# Nanobody mutations at the interface with a CSD domain-containing protein

The starting design is a nanobody (VHH) directed at a CSD domain-containing protein. All structures and effects described here come from prediction and may not reflect real binding.

Target sequence: MSRRRGTPKVAAVVTATVREWNDEEGWGVLDSPETPGGCFGHYSDIQAPGFRTLSPGQQVDLTWEAPGFKQDGYDYRAVSIVPRPV

Starting nanobody: QVQLVESGGGSVQAGGSLRLSCAASGKLSSFLRAGWFRQAPGKEREGVAALYVSSGYAYYADSVKGRFTVSLDNAKNTVYLQMNSLKPEDTALYYCAAYYRDSSSTYIGDLYVYWGQGTQVTVSA

Computed backbone of the complex, before any changes:
């Protein structure tokens, strides 16, 4: 698989808290000081073994991007969501 | 390796419609996201519409929301952009993009993108 233009999104990993998560549709919103207004997250962004879901109040390690257009009123989108170990 | 080839561009009057296609040489089902960007002369490339391949969840730039629809046909390995109610400000070179995550890295992982060569859309007043 050859790589093309586009580099890894290398942002500081931040601690985020899950604001809401729609299990039926597989997406939700994460809150952190670095993503004011909220960060959109999709289940495919979750980097964990097993079933990929989150719960309100859960803490995660988040990397994010600001893609230059809004998604459902959010200026930020998750690149990687790593749930904290139990 | 993956190649992305756009087609369906052309010239159209304002208010008209066009449908862009992006054929992939590799399986799009192996990618995280796929979608469309555009670049007008003298401007930076900007996102237009994209979707998460696994769920079909689509997202759009505010300027095209309600007028454009992005979709994926896994059987044809093709991403589409249906553009309705076209305006002169939609004039641009439209690029297909497919995003993948390098599974050989850590939990954080790298996010990479393949780009097509672009197809021109010109909207006359």
């Amino acid at each position: 698989m050859s790589r093309r233009r586009g580099t890894p999104k290398v942002a500081a990993v931040v601690t985020a808290t899950v604001r809401e998560w729609n299990d039926e549709e597989g997406w939700g919103v994460l809150d952190s000081p670095e993503t004011p207004g909220g960060c959109f997250g999709h289940y495919s962004d979750i980097q964990a073994p097993g079933f990929r879901t989150l719960s309100p109040g859960q803490q995660v390690d988040l990397t994010w991007e600001a893609p230059g257009f809004k998604q459902d009123g959010y200026d930020y989108r998750a690149v990687s969501i790593v749930p904290r170990p139990v | 390796q993956v190649q992305l080839v756009e087609s369906g561009g052309g010239s159209v009057q304002a208010g008209g419609s066009l449908r862009l296609s992006c054929a992939a040489s590799g399986k799009l089902s192996s990618f995280l996201r796929a979608g469309w960007f555009r670049q007008a002369p003298g401007k930076e490339r900007e996102g237009v519409a994209a979707l998460y391949v696994s769920s079909g969840y689509a997202y759009y730039a505010d300027s095209v929301k309600g007028r454009f629809t992005v979709s994926l046909d896994n059987a044809k390995n093709t991403v589409y952009l249906q553009m309705n109610s076209l305006k002169p400000e939609d004039t641009a070179l439209y690029y297909c993009a497919a995003y993948y995550r390098d599974s050989s890295s850590t939990y954080i992982g790298d996010l990479y993108v393949y780009w097509g060569q672009g197809t021109q859309v010109t909207v006359s007043a």

Residues are numbered sequentially along each chain, without an antibody numbering scheme. The binder's CDR2 lies across the target's aromatic Trp27, Phe40 and His42 and reaches the loop from Phe69 to Asp72. In CDR1, Arg33 forms a salt bridge with target Glu65. CDR3 meets the target's arginine-rich N-terminus, its Gln47–Pro49 loop and Val79. Each candidate is made from the running best, initially this design, and compared with it.

## 1. Y52P and S55Y

The Y52P/S55Y mutant should bind the target less avidly than the running best. Binder Tyr52 originally rests against target Phe40 and His42, while Ser55 hydrogen-bonds to His42. The candidate has no reliable pose, but proline plausibly sacrifices aromatic contact and tyrosine may crowd the serine's site.

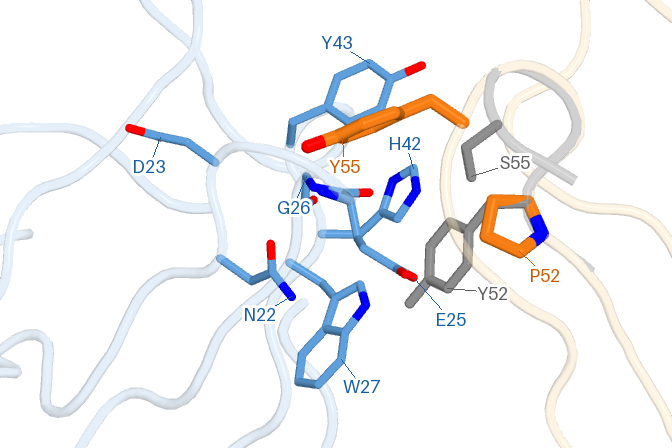
Y52P and S55Y overlaid on the earlier pose near target Trp27, His42 and Tyr43, with old side chains gray, new ones orange and target residues blue. Throughout, dashed lines are the polar contacts of just the one model drawn; some don't hold up in repeat predictions, and the text doesn't count them.

## 2. Y57S and Y59A

For predicted binding, Y57S with Y59A is strongly detrimental. Binder Tyr57 covers target Trp27 and Phe40 and hydrogen-bonds to Asp72, and Tyr59 touches Phe69, Gln71 and Arg77. The model cannot place the mutant with confidence, perhaps because two small side chains leave this broad surface uncovered.

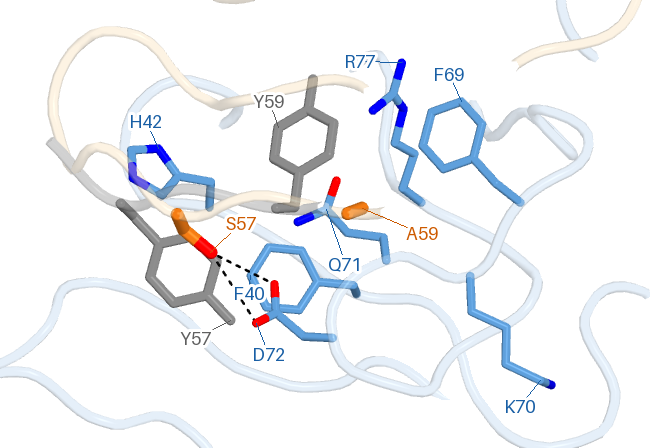
Y57S and Y59A beside target Phe40, Phe69, Asp72 and Arg77.

## 3. S54Q and Y100F

Introduced into the binder, S54Q and Y100F compromise the predicted affinity. Binder Ser54 donates or accepts a hydrogen bond at target Tyr43, and Tyr100 touches Met1. The new pose is uncertain. Glutamine may be too long to keep the serine's bond, although the loss of the tyrosine hydroxyl could also matter.

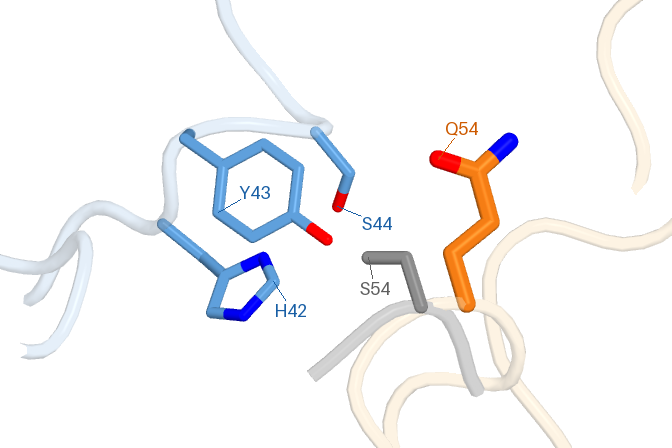
S54Q beside target His42, Tyr43 and Ser44.

## 4. Y59E and Y112N

The binder bearing Y59E and Y112N falls far short of the running best in predicted binding. Besides Tyr59, it loses Tyr112, which hydrogen-bonds to target Arg3 and lies against Pro8. Glutamate could in principle pair with target Arg77, but no dependable pose emerges. Neither polar replacement is likely to match a ring's contact area.

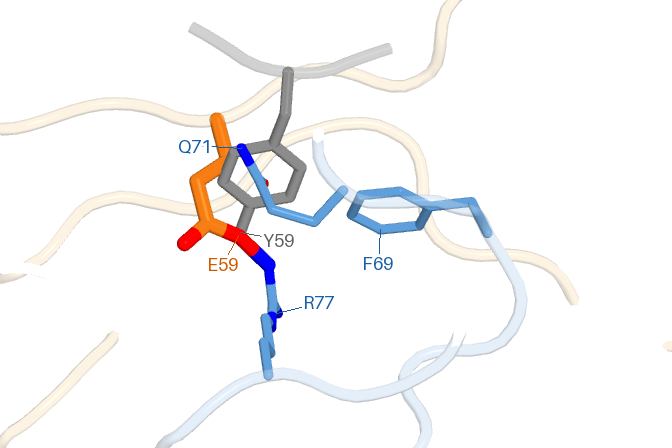
Y59E beside target Phe69, Gln71 and Arg77.

## 5. Y57G and Y100M

Y57G with Y100M is expected to weaken the complex greatly, and the binder's placement becomes unclear. Glycine leaves no side chain to meet target Trp27, Phe40 or Asp72 and may loosen CDR2. Methionine also replaces the ring next to target Met1, so either mutation could be responsible.

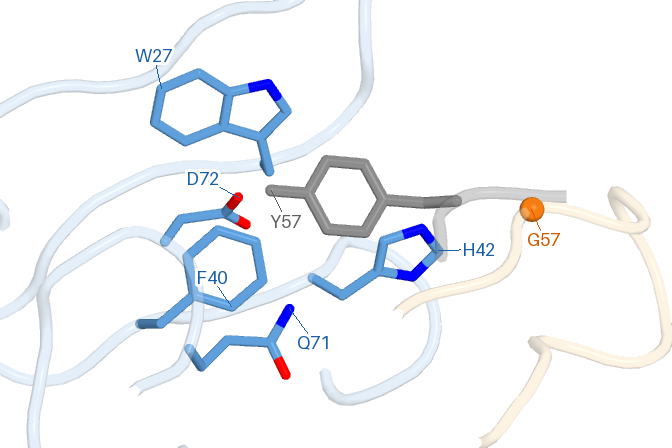
Y57G beside target Trp27, Phe40 and Asp72.

## 6. Y52R and V113I

Once Y52R and V113I are introduced, the nanobody is predicted to be a much weaker binder, with no settled pose. Binder Val113 only grazes target Arg5 and Gly6, whereas Tyr52 sits on Phe40 and His42. A flexible, charged arginine may suit that aromatic site poorly, though its effect is not isolated.

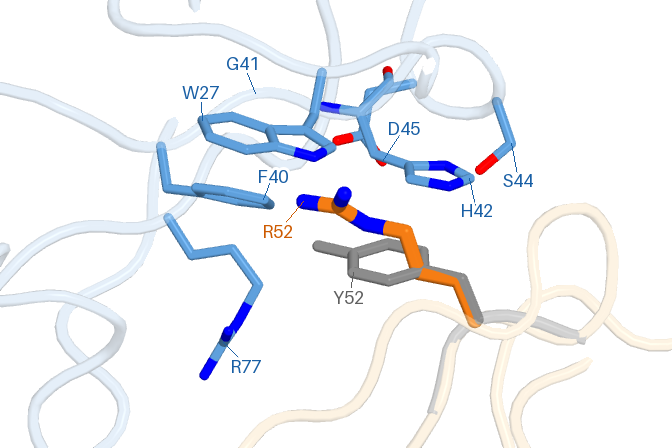
Y52R overlaid on the earlier pose near target Phe40, His42 and Arg77.

## 7. S55M and Y112F

The S55M/Y112F mutant should bind far less avidly than the running best. Both mutations remove a hydroxyl from a binder residue that hydrogen-bonds to the target, Ser55 to His42 and Tyr112 to Arg3. No convincing pose results, which suggests that nonpolar bulk cannot replace at least one of these polar groups.

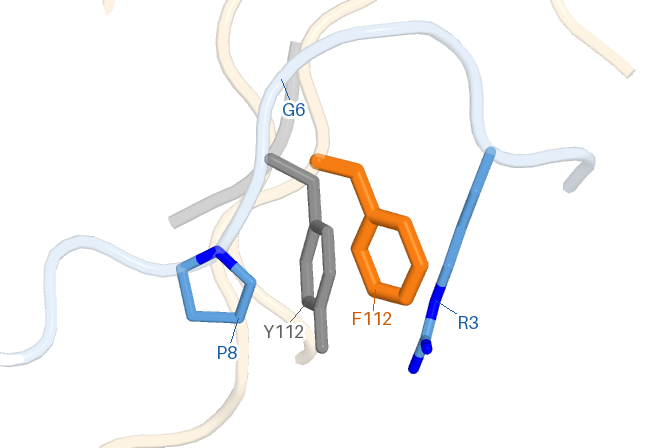
Y112F overlaid on the earlier pose near target Arg3, Gly6 and Pro8.

## 8. R33D and Y107V

As far as modelled binding goes, R33D with Y107V is highly detrimental. Binder Arg33 pairs with target Glu65 despite the nearby positive Arg77, and Tyr107 lies along Gln47, Ala48 and Pro49. The mutant's pose is unresolved. Aspartate would probably repel Glu65, and valine would cover less of the loop.

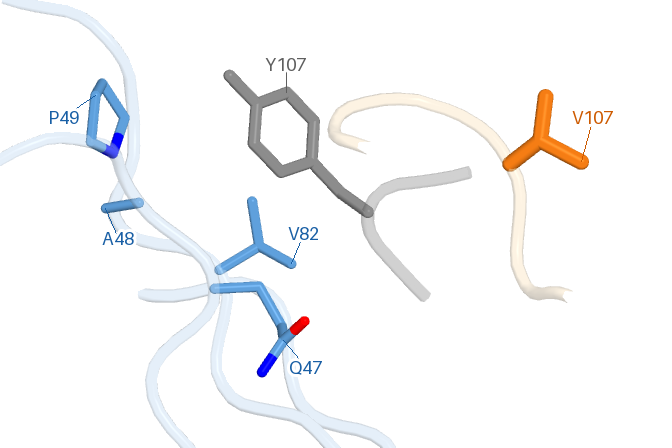
Y107V overlaid on the earlier pose near target Gln47, Ala48 and Pro49.

## 9. Y52N and Y59G

Together, Y52N and Y59G lower the computed affinity. They remove the binder rings facing target Phe40 and His42 on one side and Phe69, Gln71 and Arg77 on the other, and the candidate is not reliably positioned. The contacts do not explain why the penalty is smaller than for the earlier pairs that replace Tyr59.

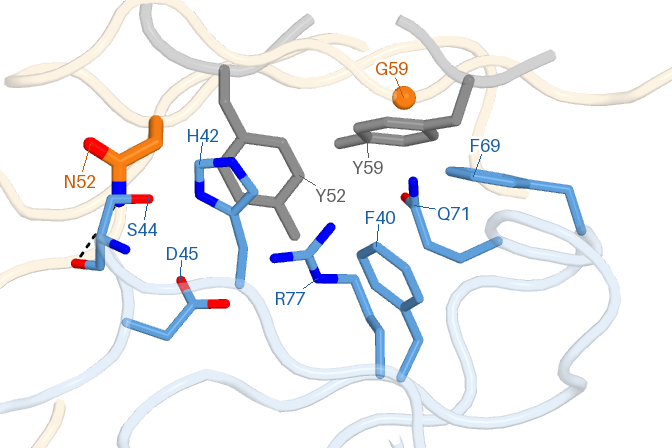
Y52N and Y59G beside target Phe40, His42, Phe69 and Arg77.

## 10. I108Y and L111V

The binder bearing I108Y and L111V is predicted to outperform the running best. Binder Ile108 only brushes target Ser80 and Val82, whereas Tyr108 settles against Val82. Val111 keeps leucine's contact with target Val79 and adds side-chain contact and a backbone hydrogen bond with Lys9. Valine favors an extended backbone, which may help this pairing.

Elsewhere, binder Tyr99 gains a hydrogen bond to target Glu65 and binder Asp62 a backbone bond to target Lys70, while binder Leu32 eases away from target Ser44. The mutations cannot be credited separately, and both are carried forward in the new running best.

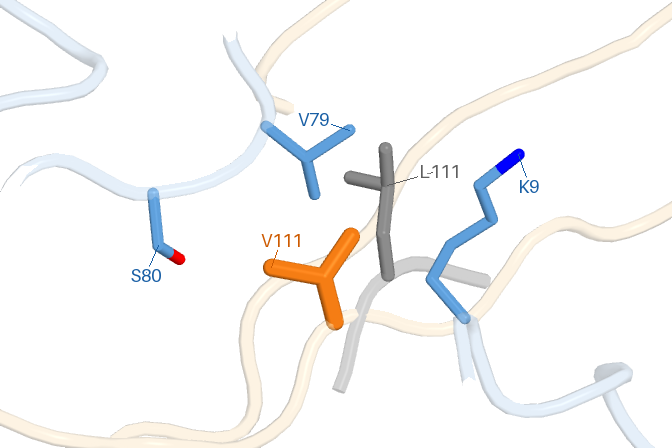
L111V beside target Lys9, Val79 and Ser80.

## 11. L32K and Y57R

L32K with Y57R is expected to weaken the complex. Binder Leu32 has little contact with target Ser44, whereas Lys32 forms a salt bridge with Asp45 and a hydrogen bond to the Val79 backbone. Binder Arg57 stays on target Trp27 and Phe40 but lacks the tyrosine's bond to Asp72. The backbone bond from binder Asp62 to target Lys70 also disappears, and these losses may outweigh the gains.

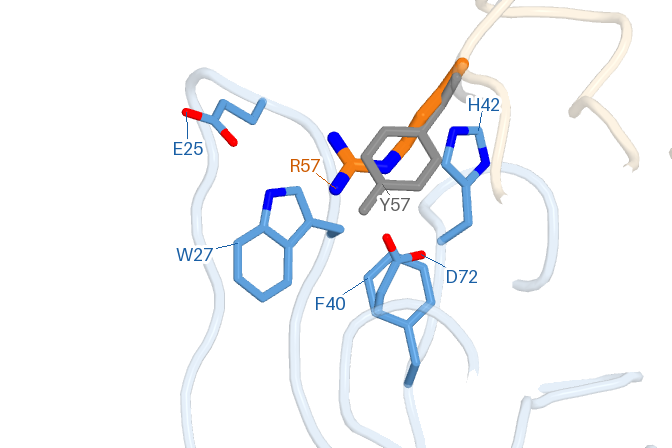
Y57R beside target Glu25, Trp27, Phe40 and Asp72.

## 12. L32K and V53P

With L32K and V53P, the nanobody becomes a weaker binder in the prediction. Binder Lys32 again reaches target Asp45 and Val79, and position 53 has no lasting target contact as either valine or proline. Binder Ser54 and Arg101 even gain hydrogen bonds to target Tyr43 and Asp45, respectively, so the contacts do not account for the decline. Burying lysine or constraining CDR2 with proline might carry a cost.

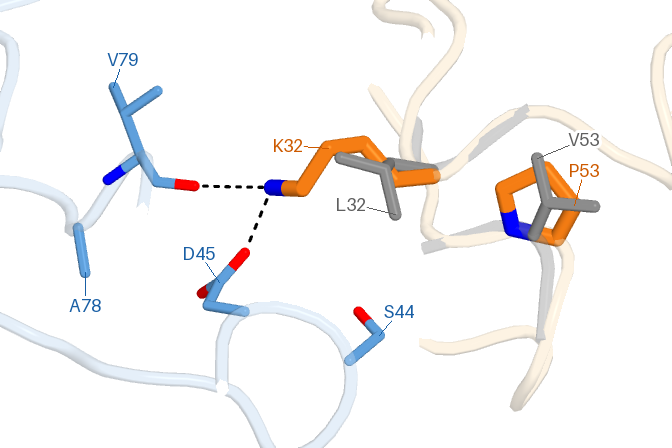
L32K and V53P with target Ser44, Asp45, Ala78 and Val79.

## 13. S55R and Y99R

The S55R/Y99R mutant should bind much less avidly than the running best. Binder Ser55 sits against target His42 and Tyr43, and Tyr99 hydrogen-bonds to Glu65. No trustworthy pose is found. Arginine may be too large at position 55, and at 99 it would add positive charge near the binder's Arg33, which already pairs with that glutamate.

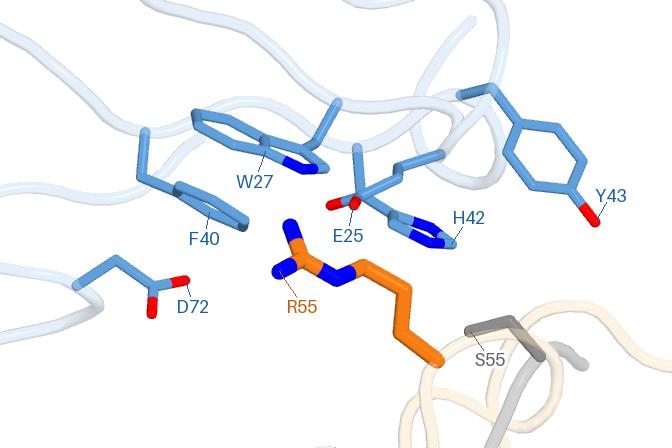
S55R beside target Glu25, His42 and Tyr43.

## 14. Y108V and Y114G

For computed binding, Y108V with Y114G is severely detrimental. Binder Tyr108 contacts target Val82, and Tyr114 now lies along Arg5 and Gly6. The binding geometry becomes uncertain, possibly because losing both rings deprives CDR3 of support on two parts of the target.

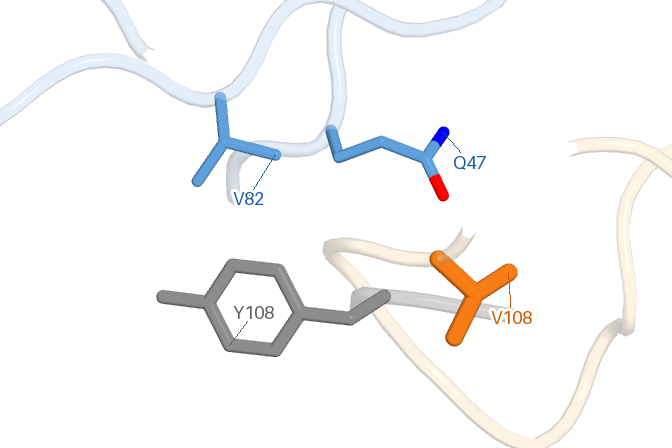
Y108V overlaid on the earlier pose near target Gln47 and Val82.

## 15. S55L and Y107K

Introducing S55L and Y107K sharply compromises the predicted affinity and leaves the pose in doubt. Leucine cannot reproduce binder Ser55's hydrogen bond to target His42. Lysine replaces the flat ring of binder Tyr107 with a charged chain, probably a poor partner for target Ala48 and Pro49.

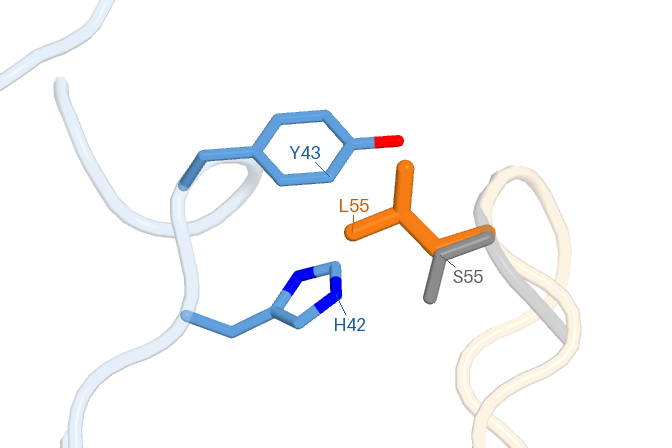
S55L overlaid on the earlier pose near target His42 and Tyr43.

## 16. S55G and Y57W

The binder bearing S55G and Y57W is predicted to underperform the running best by a wide margin, and it has no well-defined pose. Glycine removes the hydroxyl that bonds to target His42, while tryptophan may fit poorly against Trp27, Phe40 and Asp72. Small and large replacements of binder Ser55 alike accompany predicted losses, hinting that its hydroxyl matters, although it is never changed alone.

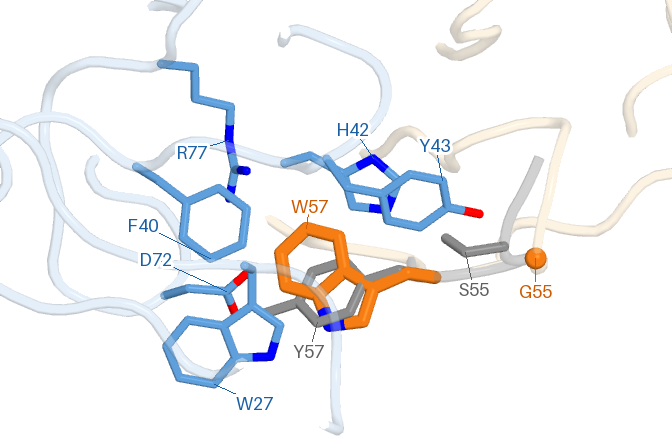
S55G and Y57W overlaid on the earlier pose near target Trp27, Phe40, His42 and Asp72.

## 17. A34G and Y57R

A34G with Y57R is expected to strengthen the complex greatly. Binder position 34 makes no persistent target contact before or after. Binder Arg57 gives up the tyrosine's contacts with target Trp27, Phe40 and Asp72 and forms a salt bridge with Glu25. Binder Arg33 gains a salt bridge to target Asp45, and binder Tyr52 and Ser54 gain hydrogen bonds to target Gln71 and Tyr43. Binder Tyr59, Asp62 and Arg101 lose contacts with target Arg77, Lys70 and Gln47, respectively.

In candidate 11, the same arginine forms no bridge to Glu25, so its value appears to depend on context. Gly34 may let the neighboring loops settle differently, but neither mutation is tested alone. Both are carried forward in the new running best.

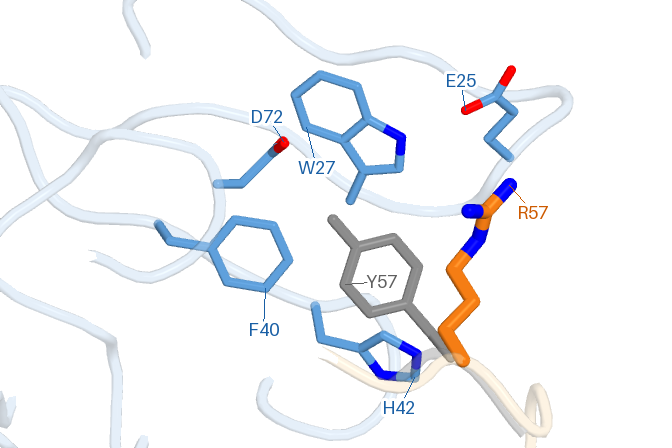
Y57R beside target Glu25, Trp27, Phe40 and Asp72.

## 18. Y107L and Y114R

Once Y107L and Y114R are introduced, the nanobody is expected to bind more weakly. Binder Leu107 retains target Pro49 but loses Ala48, and binder Arg114 retains target Gly6 but loses Arg5. Binder Tyr99, Arg101 and Asp102 also lose their links to target Lys9, Ser44 and Arg5, respectively. Reduced ring contact and added positive charge beside a basic segment are plausible causes.

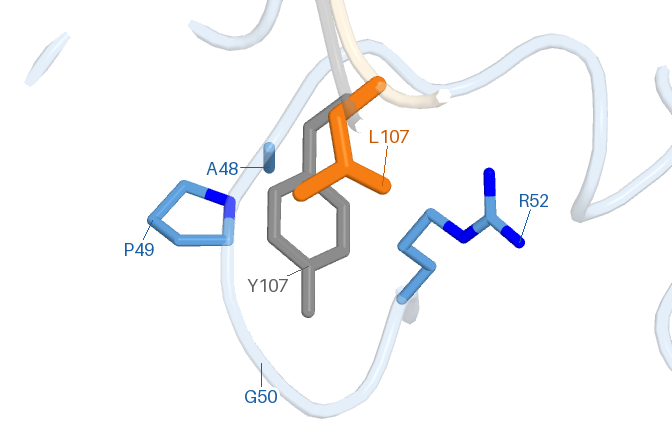
Y107L beside target Ala48, Pro49 and Arg52.

## The resulting design

The best design overall is candidate 17, which carries A34G, Y57R, I108Y and L111V. It is predicted to bind far better than the start, and its interface is modelled with confidence.

Final nanobody: QVQLVESGGGSVQAGGSLRLSCAASGKLSSFLRGGWFRQAPGKEREGVAALYVSSGRAYYADSVKGRFTVSLDNAKNTVYLQMNSLKPEDTALYYCAAYYRDSSSTYYGDVYVYWGQGTQVTVSA

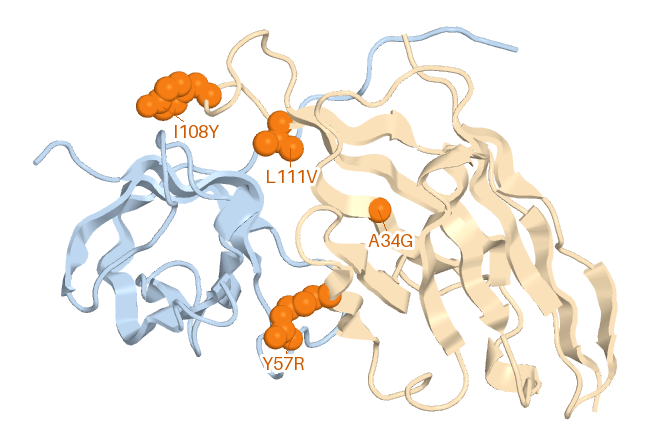
The final complex, with the target pale blue, the binder pale orange and side chains that differ from the start as orange spheres.

## What the predictions favor

Because the mutations come in pairs, preferences at single positions are inferences. In CDR2, the predictions favor tyrosines at binder positions 52 and 59 over the target's Phe40 region, and small hydroxyl side chains at 54 and 55 against its His42 and Tyr43. The target's acidic residues suit arginine at binder position 33, for Asp45 and Glu65, and at 57, for Glu25, the latter when accompanied by Gly34.

In CDR3, the favored binder has Tyr99 bonding to target Glu65, and Tyr107 and Tyr108 covering the target's Gln47–Pro49 loop. Its Val111 and Val113 pair through their backbones with target Lys9 and Thr7, while its Asp102, Tyr112 and Tyr114 gather around target Arg5.

The predictions argue against replacing these tyrosines or Ser55, reversing the charge of Arg33, or adding positive charge beside the target's basic N-terminus. They also caution against judging a design by one new salt bridge, since both candidates with Lys32 gain one and are still predicted to bind more weakly.